# Mutating a minibinder against an Rrf2 family transcriptional regulator

The target is an Rrf2 family transcriptional regulator.

Target sequence: MQITRETDYAIRTVLYLSGKVGLTAKAEEISREMEIPKSFLMKILKKLENAGILSLKRGVSGGVELQKKPNNITLYDVIVAMEKTVALNRCVVNKKICGLSSRCPVHPVWFRVRDRLIQILKEINFSVLLTQGAA

Starting minibinder: GEELEELESFLNLMEELMRLVKNPRAIPIMMAAVDDYFEEMDEELFKLEKKDPSGRGRRLRRRFRRLARRYRRKFRRIARQ

In silico complex, binder last:
Amino acid sequence: MQITRETDYAIRTVLYLSGKVGLTAKAEEISREMEIPKSFLMKILKKLENAGILSLKRGVSGGVELQKKPNNITLYDVIVAMEKTVALNRCVVNKKICGLSSRCPVHPVWFRVRDRLIQILKEINFSVLLTQGAA
Amino acid sequence: GEELEELESFLNLMEELMRLVKNPRAIPIMMAAVDDYFEEMDEELFKLEKKDPSGRGRRLRRRFRRLARRYRRKFRRIARQ
């Protein structure tokens, strides 16, 4: 499976914080409320901070806070932060169906399919995931 | 097999997100996005089926359609909660 447990937990973290825009949350709070093992959480928070999605602040009033509005954070952004890329591996389809990946007529279709999956991930932001629109 | 593993991983992610979100308006938006993808992929696989007389494209499309039906049922169940 291309989506790791850490990436699942990262999505939960951003989802939780998206409901708390402008506020900080303690790591223990995130771990408890989103059922994320604490052993995973600090590593995840660092990766999300390195990607510019959230910040970790020290001190008594410290905690975890989003650095972007939820409508500016997509599923793609979080997955790439955790995985470095959307690892839609490989041309195994090409090798099994055609035998020659560079010349196989299936290979262009599979890349187009992968591009559509990536587009869906880029179209789903954390405002959409949270919003109970009045409309 | 392996041809659809990435798709199945994505669909499992979408299923988990739908269960976590608990927003009745977000789930239809996510389902619509996935349905658009299923329709477009079926069209692309149909074009492949026509170009490939070996039958491999037809078998791939058949497997894809079975997978799509399975996940549509899962998503509808979640939407009904």

All structures and effects described here are computational predictions, not experimental measurements.

## Candidate 1: M14G and V21I

With M14G and V21I in its first helix, the binder ranks worse than the starting design, which remains the current lead. Originally, M14 lies against target I124 and V21 against target L129. The candidate has no reliable modelled pose. Glycine removes a hydrophobic side chain and tends to destabilize helices, while isoleucine adds bulk, so either could be responsible.

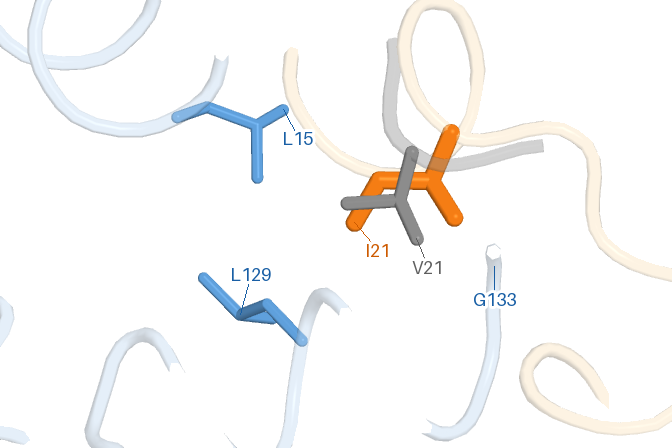
V21I is shown near target L15, L129 and G133, with the old side chain gray, the new one orange and target residues blue. Throughout, dashed lines are the polar contacts of just the one model drawn; a bond that most other predictions lack is treated as absent in the text.

## Candidate 2: M14Y, R25Y, M30R and A33W

Combining M14Y, R25Y, M30R and A33W scores below the current lead. In the lead, binder M14 meets target I124, R25 meets Q132 and G133, M30 meets L129, and A33 grazes I120. The candidate cannot be placed with confidence. Large rings may crowd the interface, and arginine is a poor partner for leucine, but these effects cannot be separated.

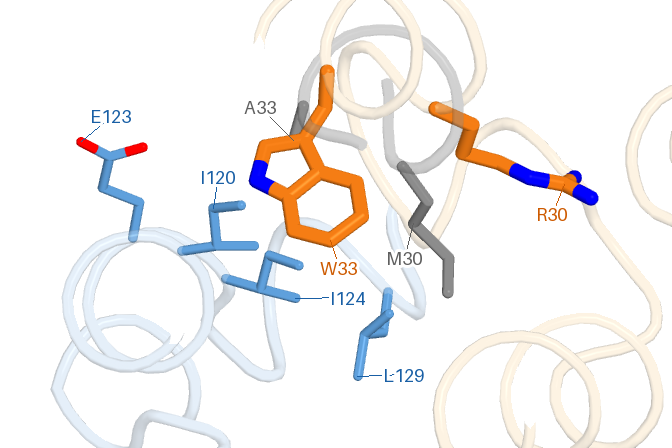
A33W and M30R are overlaid on the earlier design's pose, near target I120, E123, I124 and L129.

## Candidate 3: L20Y and E40Q

L20Y with E40Q leaves the ranking about level, and neither is kept. Binder Y20 preserves leucine's packing on target R12, adds a hydrogen bond to it and reaches target M34. In helix 2, Q40 still touches target R116 but cannot form a salt bridge, a role that binder D36 picks up. Binder A26 gains target V128 while F10 loses I120, so gains and losses may cancel.

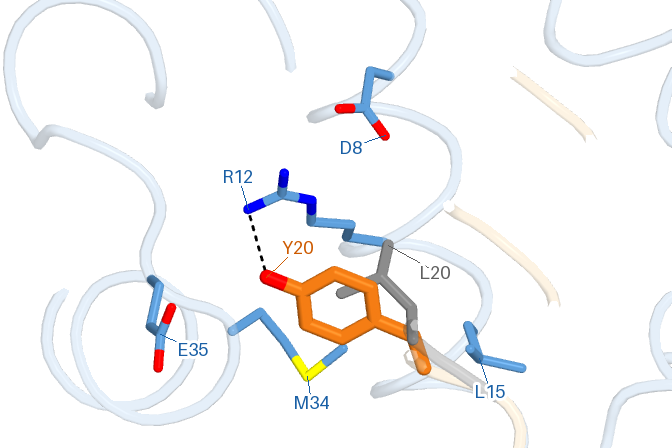
L20Y is shown with target D8, R12, L15, M34 and E35.

## Candidate 4: E44D and R56E

The pair E44D and R56E scores about the same as the current lead and is set aside. The shorter D44 retains the salt bridge to target R112 and also packs against it. In helix 3, E56 gives up arginine's packing and backbone hydrogen bond with target I97, while binder S9 gains a hydrogen bond to target M1. The R56 contacts appear dispensable in this combination.

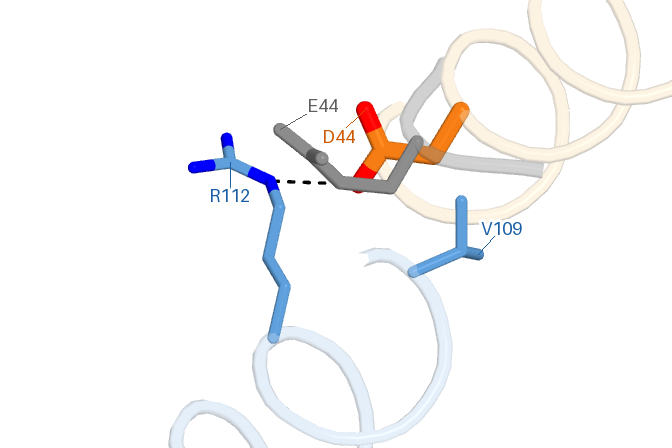
E44D is shown beside target V109 and R112.

## Candidate 5: E6M

Predicted affinity holds steady with E6M, so the lead keeps its glutamate. Binder E6, in helix 1, rests on target W110 and forms a salt bridge with R114. Methionine instead contacts target L88 and L117, and binder L48 loses target V106. Hydrophobic packing seems to compensate for the lost charge pair without improving on it.

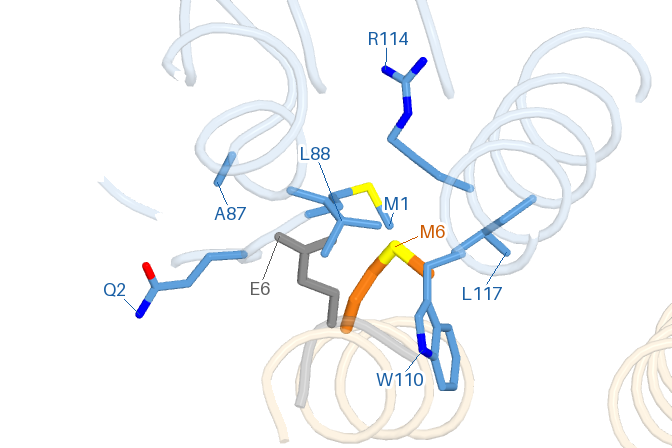
E6M is shown among target residues including L88, W110, R114 and L117.

## Candidate 6: D35Q and R76A

D35Q and R76A make no appreciable difference to the ranking and are not adopted. These binder positions, in helices 2 and 3, have no lasting target contact before or after mutation, which fits the outcome. New contacts from binder S9 and F10 to target M1 bring no evident benefit.

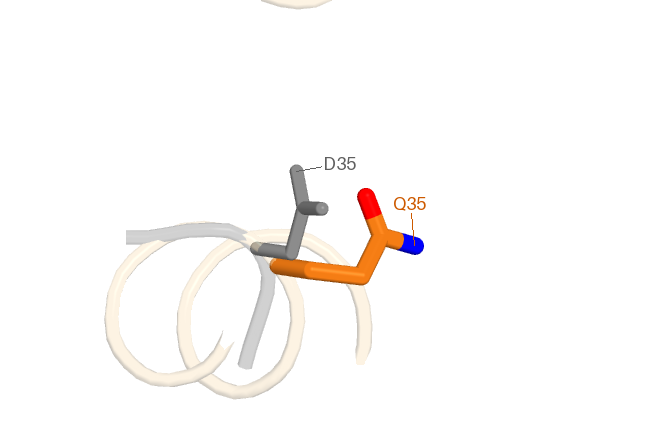
D35Q is shown with no target residue close enough to draw.

## Candidate 7: E3I and E16G

With E3I and E16G, the modelled interaction is essentially unchanged, and the current lead stays. In the binder's opening loop, E3 only brushes target I97 and W110, whereas I3 settles against W110. G16 removes a negative charge close to target D8 and makes no stable contact. Both changes look helpful, but glycine's cost to helix 1 may offset them.

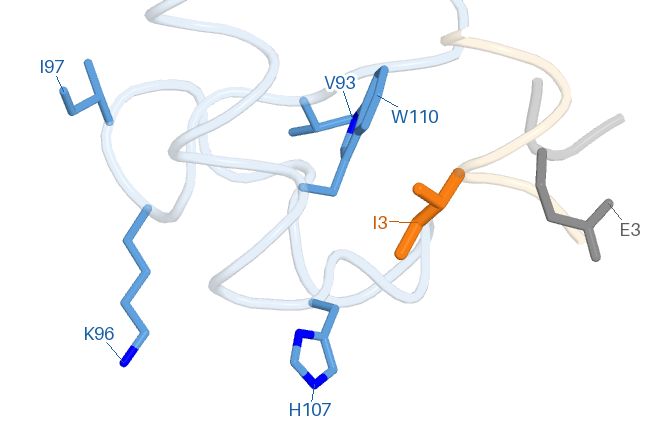
E3I is shown near target V93, K96, I97, H107 and W110.

## Candidate 8: E2H

E2H ranks level with the current lead and is left out. This loop position exchanges a glancing contact with target K96 for equally faint ones with C91 and C98. It probably lies too far toward the edge of the interface to matter much.

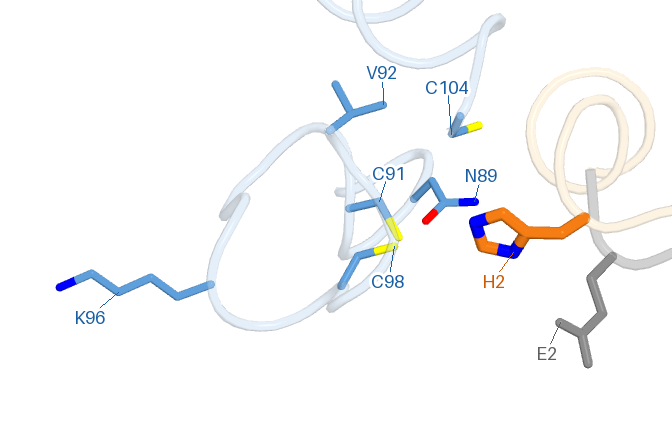
E2H is shown among target residues including C91, K96 and C98.

## Candidate 9: E3D and L17F

Predicted affinity falls with E3D and L17F, and both are discarded. In the lead, binder E3 scarcely reaches target I97 and W110, while L17 in helix 1 nestles against target I11 and L75. No dependable pose emerges for the candidate. A rigid ring at the packed position is the likelier problem, although E3D cannot be excluded.

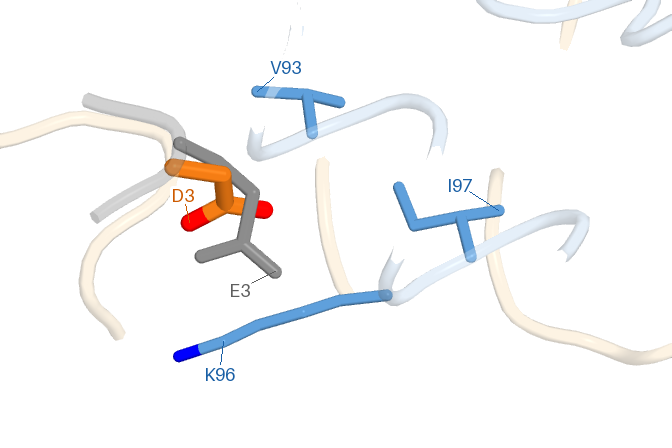
E3D is overlaid on the earlier design's pose, near target V93, K96 and I97.

## Candidate 10: Y37F and E44D

Y37F together with E44D ranks better and becomes the current lead. Binder F37, in helix 2, keeps tyrosine's partners, target V113, R116, L117 and I120. D44 keeps the salt bridge to target R112, and binder E6 loses its packing on target W110.

The contacts alone do not explain the gain. Removing a hydroxyl from a mostly nonpolar patch may help, and E44D brought no net benefit in candidate 4, but neither mutation is tested alone.

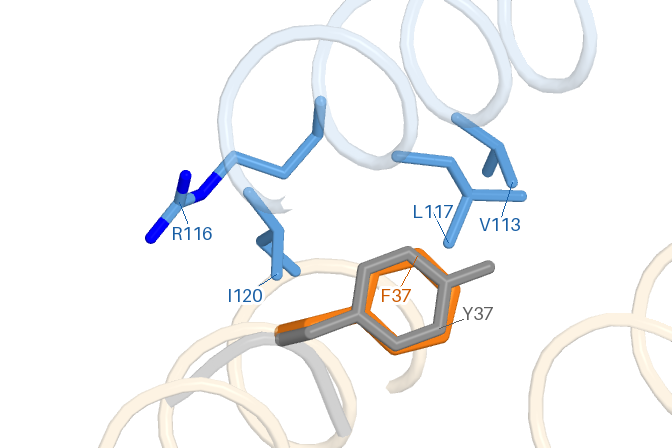
Y37F is shown against target V113, R116, L117 and I120.

## Candidate 11: P28A

P28A scores above the current lead and is carried forward. Neither residue has a persistent target contact, so direct packing offers no explanation. The position lies early in binder helix 2. Alanine favors helices and restores the backbone NH that proline lacks, which may help position neighboring interface residues.

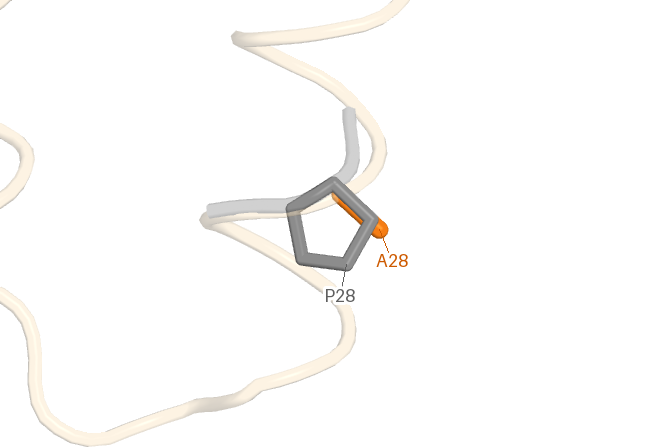
P28A is shown with no target residue within drawing range.

## Candidate 12: F10L and D52E

The modelled interaction gets weaker with F10L and D52E, so the lead is retained. Binder F10, in helix 1, spans target L117, I120 and L121, but leucine reaches only L117. In a binder loop, E52 firms up a marginal contact with target P105. Binder A26 also loses target V128, and M41 loses W110. Reduced hydrophobic coverage at position 10 is a plausible cause, though it is not isolated.

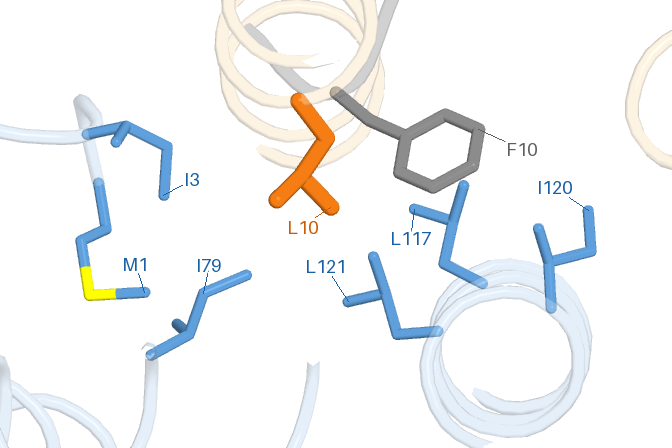
F10L is shown among target residues including L117, I120 and L121.

## Candidate 13: E2P

E2P leaves predicted affinity about where it was and is not taken up. Binder E2 has no consistent partner in this lead, and proline just skims target W110. Other contacts shuffle: binder S9 and E40 gain contacts with target M1 and R116, respectively, while L4 and M41 lose W110. Position 2 again seems tolerant.

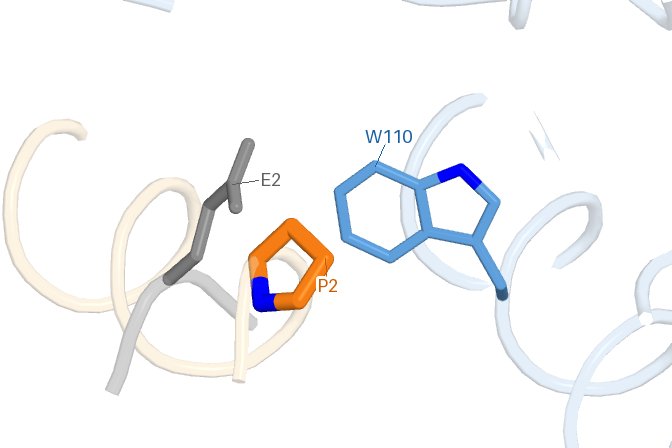
E2P is shown beside target W110.

## Candidate 14: L7I

Predicted affinity rises with L7I, giving a new current lead. Leucine at this helix 1 position touches target L117, whereas isoleucine meets W110 and V113. Binder E40 also gains packing on target R116. The two side chains are isomers, so the benefit probably comes from shape, with branching nearer the backbone suiting this patch.

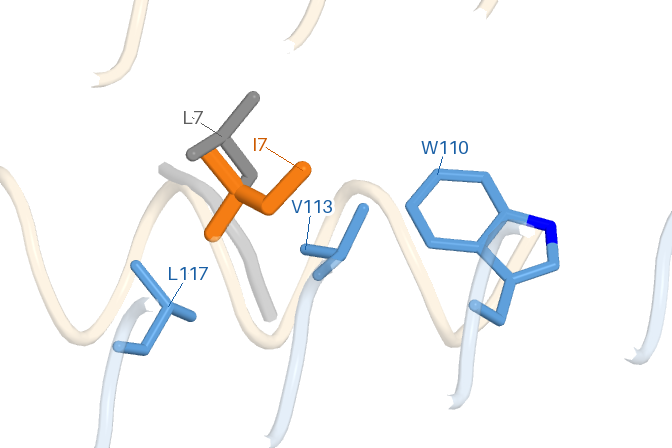
L7I is shown with target W110, V113 and L117.

## Candidate 15: A26F and F37Y

A candidate carrying A26F and F37Y ranks far worse and is dropped. In the lead's second helix, A26 sits against target L129, and F37 covers target V113, R116, L117 and I120. The candidate yields no trustworthy pose. Tyrosine at 37 was accommodated in the starting design, so suspicion falls mainly on A26F, whose ring may not fit where a methyl group did.

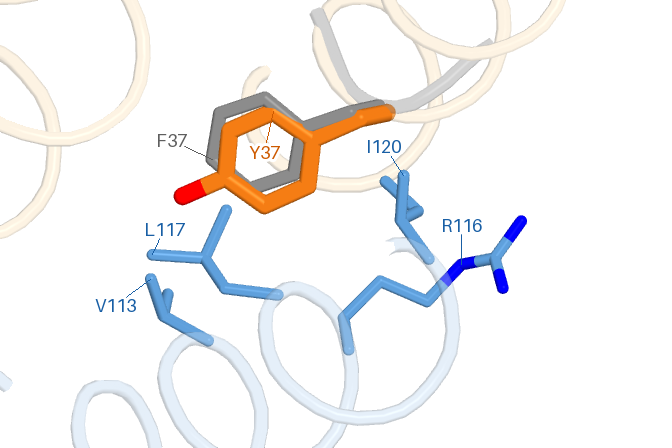
F37Y is overlaid on the earlier design's pose, against target V113, R116, L117 and I120.

## Candidate 16: E6R and L45K

E6R with L45K scores far below the current lead, which stands. There, binder E6 packs against target M1 and hydrogen-bonds to its backbone, while L45 in helix 2 lightly touches target V109. The candidate's placement is uncertain. Added positive charge may be unwelcome near target R112 and R114, or lysine may disturb the binder's own packing.

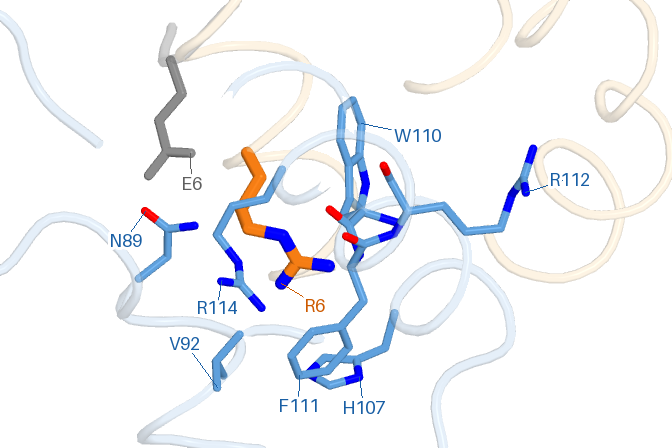
E6R is overlaid on the earlier design's pose, near target residues including W110, R112 and R114.

## Candidate 17: L13F and A33I

The modelled interaction gets stronger with L13F and A33I, and both enter the lead. In helix 1, L13 contacts only target I3, while F13 also reaches M1, I11 and L75. In helix 2, I33 keeps alanine's contact with target I120 and adds E123. Binder L17 gains target L129, and the close approach of binder E16 to the like-charged target D8 disappears. Both larger side chains plausibly fill spare room, though their separate contributions are unknown.

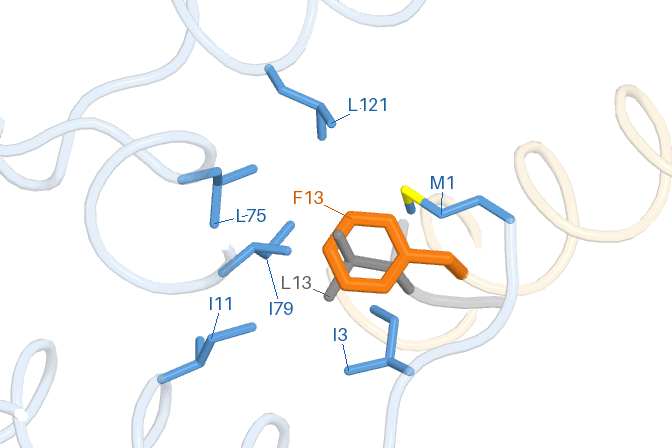
L13F is shown with target M1, I3, I11, L75, I79 and L121.

## Candidate 18: L4F, S9N, E16R and R25K

Together, L4F, S9N, E16R and R25K rank better and form the next current lead. In the opening loop, F4 turns a faint contact with target W110 into real packing, although binder E3 and I7 stop packing on that ring. R16 forms a salt bridge with target D8, and K25 gains target T131, both from positions that lacked a stable partner in the previous lead. N9, however, loses serine's hydrogen bond and packing with target M1. The aromatic contact and charge pair are reasonable explanations, but the gain belongs to the whole set.

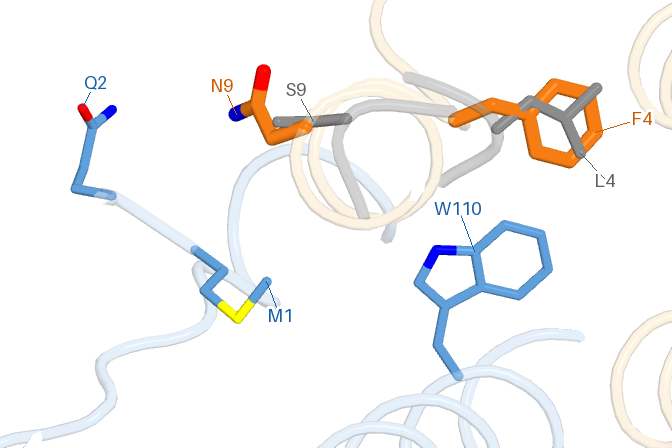
S9N and L4F are shown with target M1, Q2 and W110.

## Candidate 19: F13M and L17F

With F13M and L17F, predicted affinity falls, and the lead is unchanged. Binder M13 keeps target I3 and L121 and adds M1, but loses I11 and L75. F17 keeps target L75 and reaches I11 at the expense of L129. Binder I33 also loses target I124, and E6 its hydrogen bond to M1. Moving the ring one helical turn seems to fit this surface less well. L17F has now appeared in two lower-ranking candidates, though never alone.

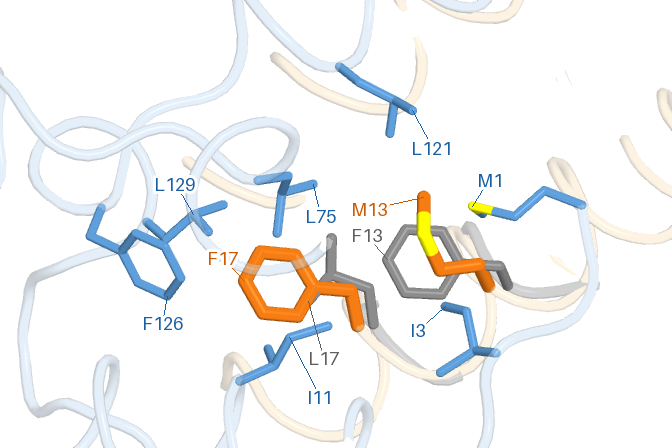
F13M and L17F are shown among target residues including I3, I11, L75, L121 and L129.

## The final design

Candidate 18 is the best overall. It ranks far better than the start and has a confidently predicted interface. It carries L4F, L7I, S9N, L13F, E16R, R25K, P28A, A33I, Y37F and E44D.

Final sequence: GEEFEEIENFLNFMERLMRLVKNPKAIAIMMAIVDDFFEEMDEDLFKLEKKDPSGRGRRLRRRFRRLARRYRRKFRRIARQ

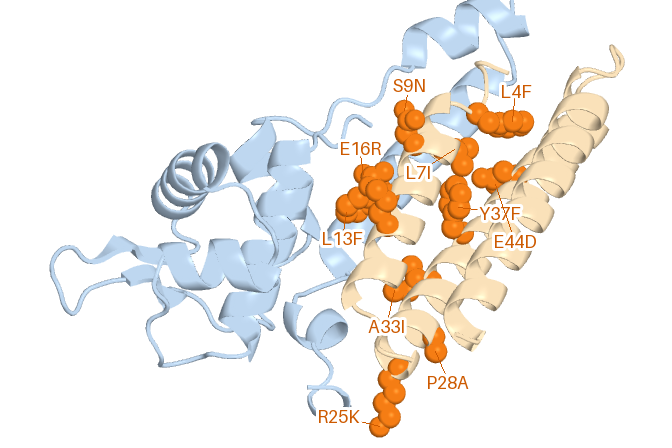
The final complex is shown with the target pale blue, the binder pale orange and side chains that differ from the start as orange spheres.

## What the target wants from a binder

The predictions favor a broad hydrophobic face on binder helices 1 and 2. Phenylalanine suits position 10 against target L117, I120 and L121, position 13 against I3, I11 and L75, and position 37 against V113 through I120. Binder F4 and M41 cover target W110. Isoleucine fits at 7 against target V113 and at 33 against I120 and I124, where M14 also lies. Binder L17, V21, A26 and M30 surround target L129 with small or aliphatic side chains.

Around this face, the favored design matches charges: binder R16 with target D8, E40 with R116, and D44 with R112. Alanine is preferred to proline at binder position 28, despite making no steady contact.

The predictions argue against shrinking F10 or F13, glycine at 14, aromatic rings at 14, 17 or 26, tryptophan at 33, and positive charge at 6, 30 or 45. Each warning comes from combined mutations and is therefore provisional. The mutations tried at binder positions 2, 35 and 76 make little predicted difference.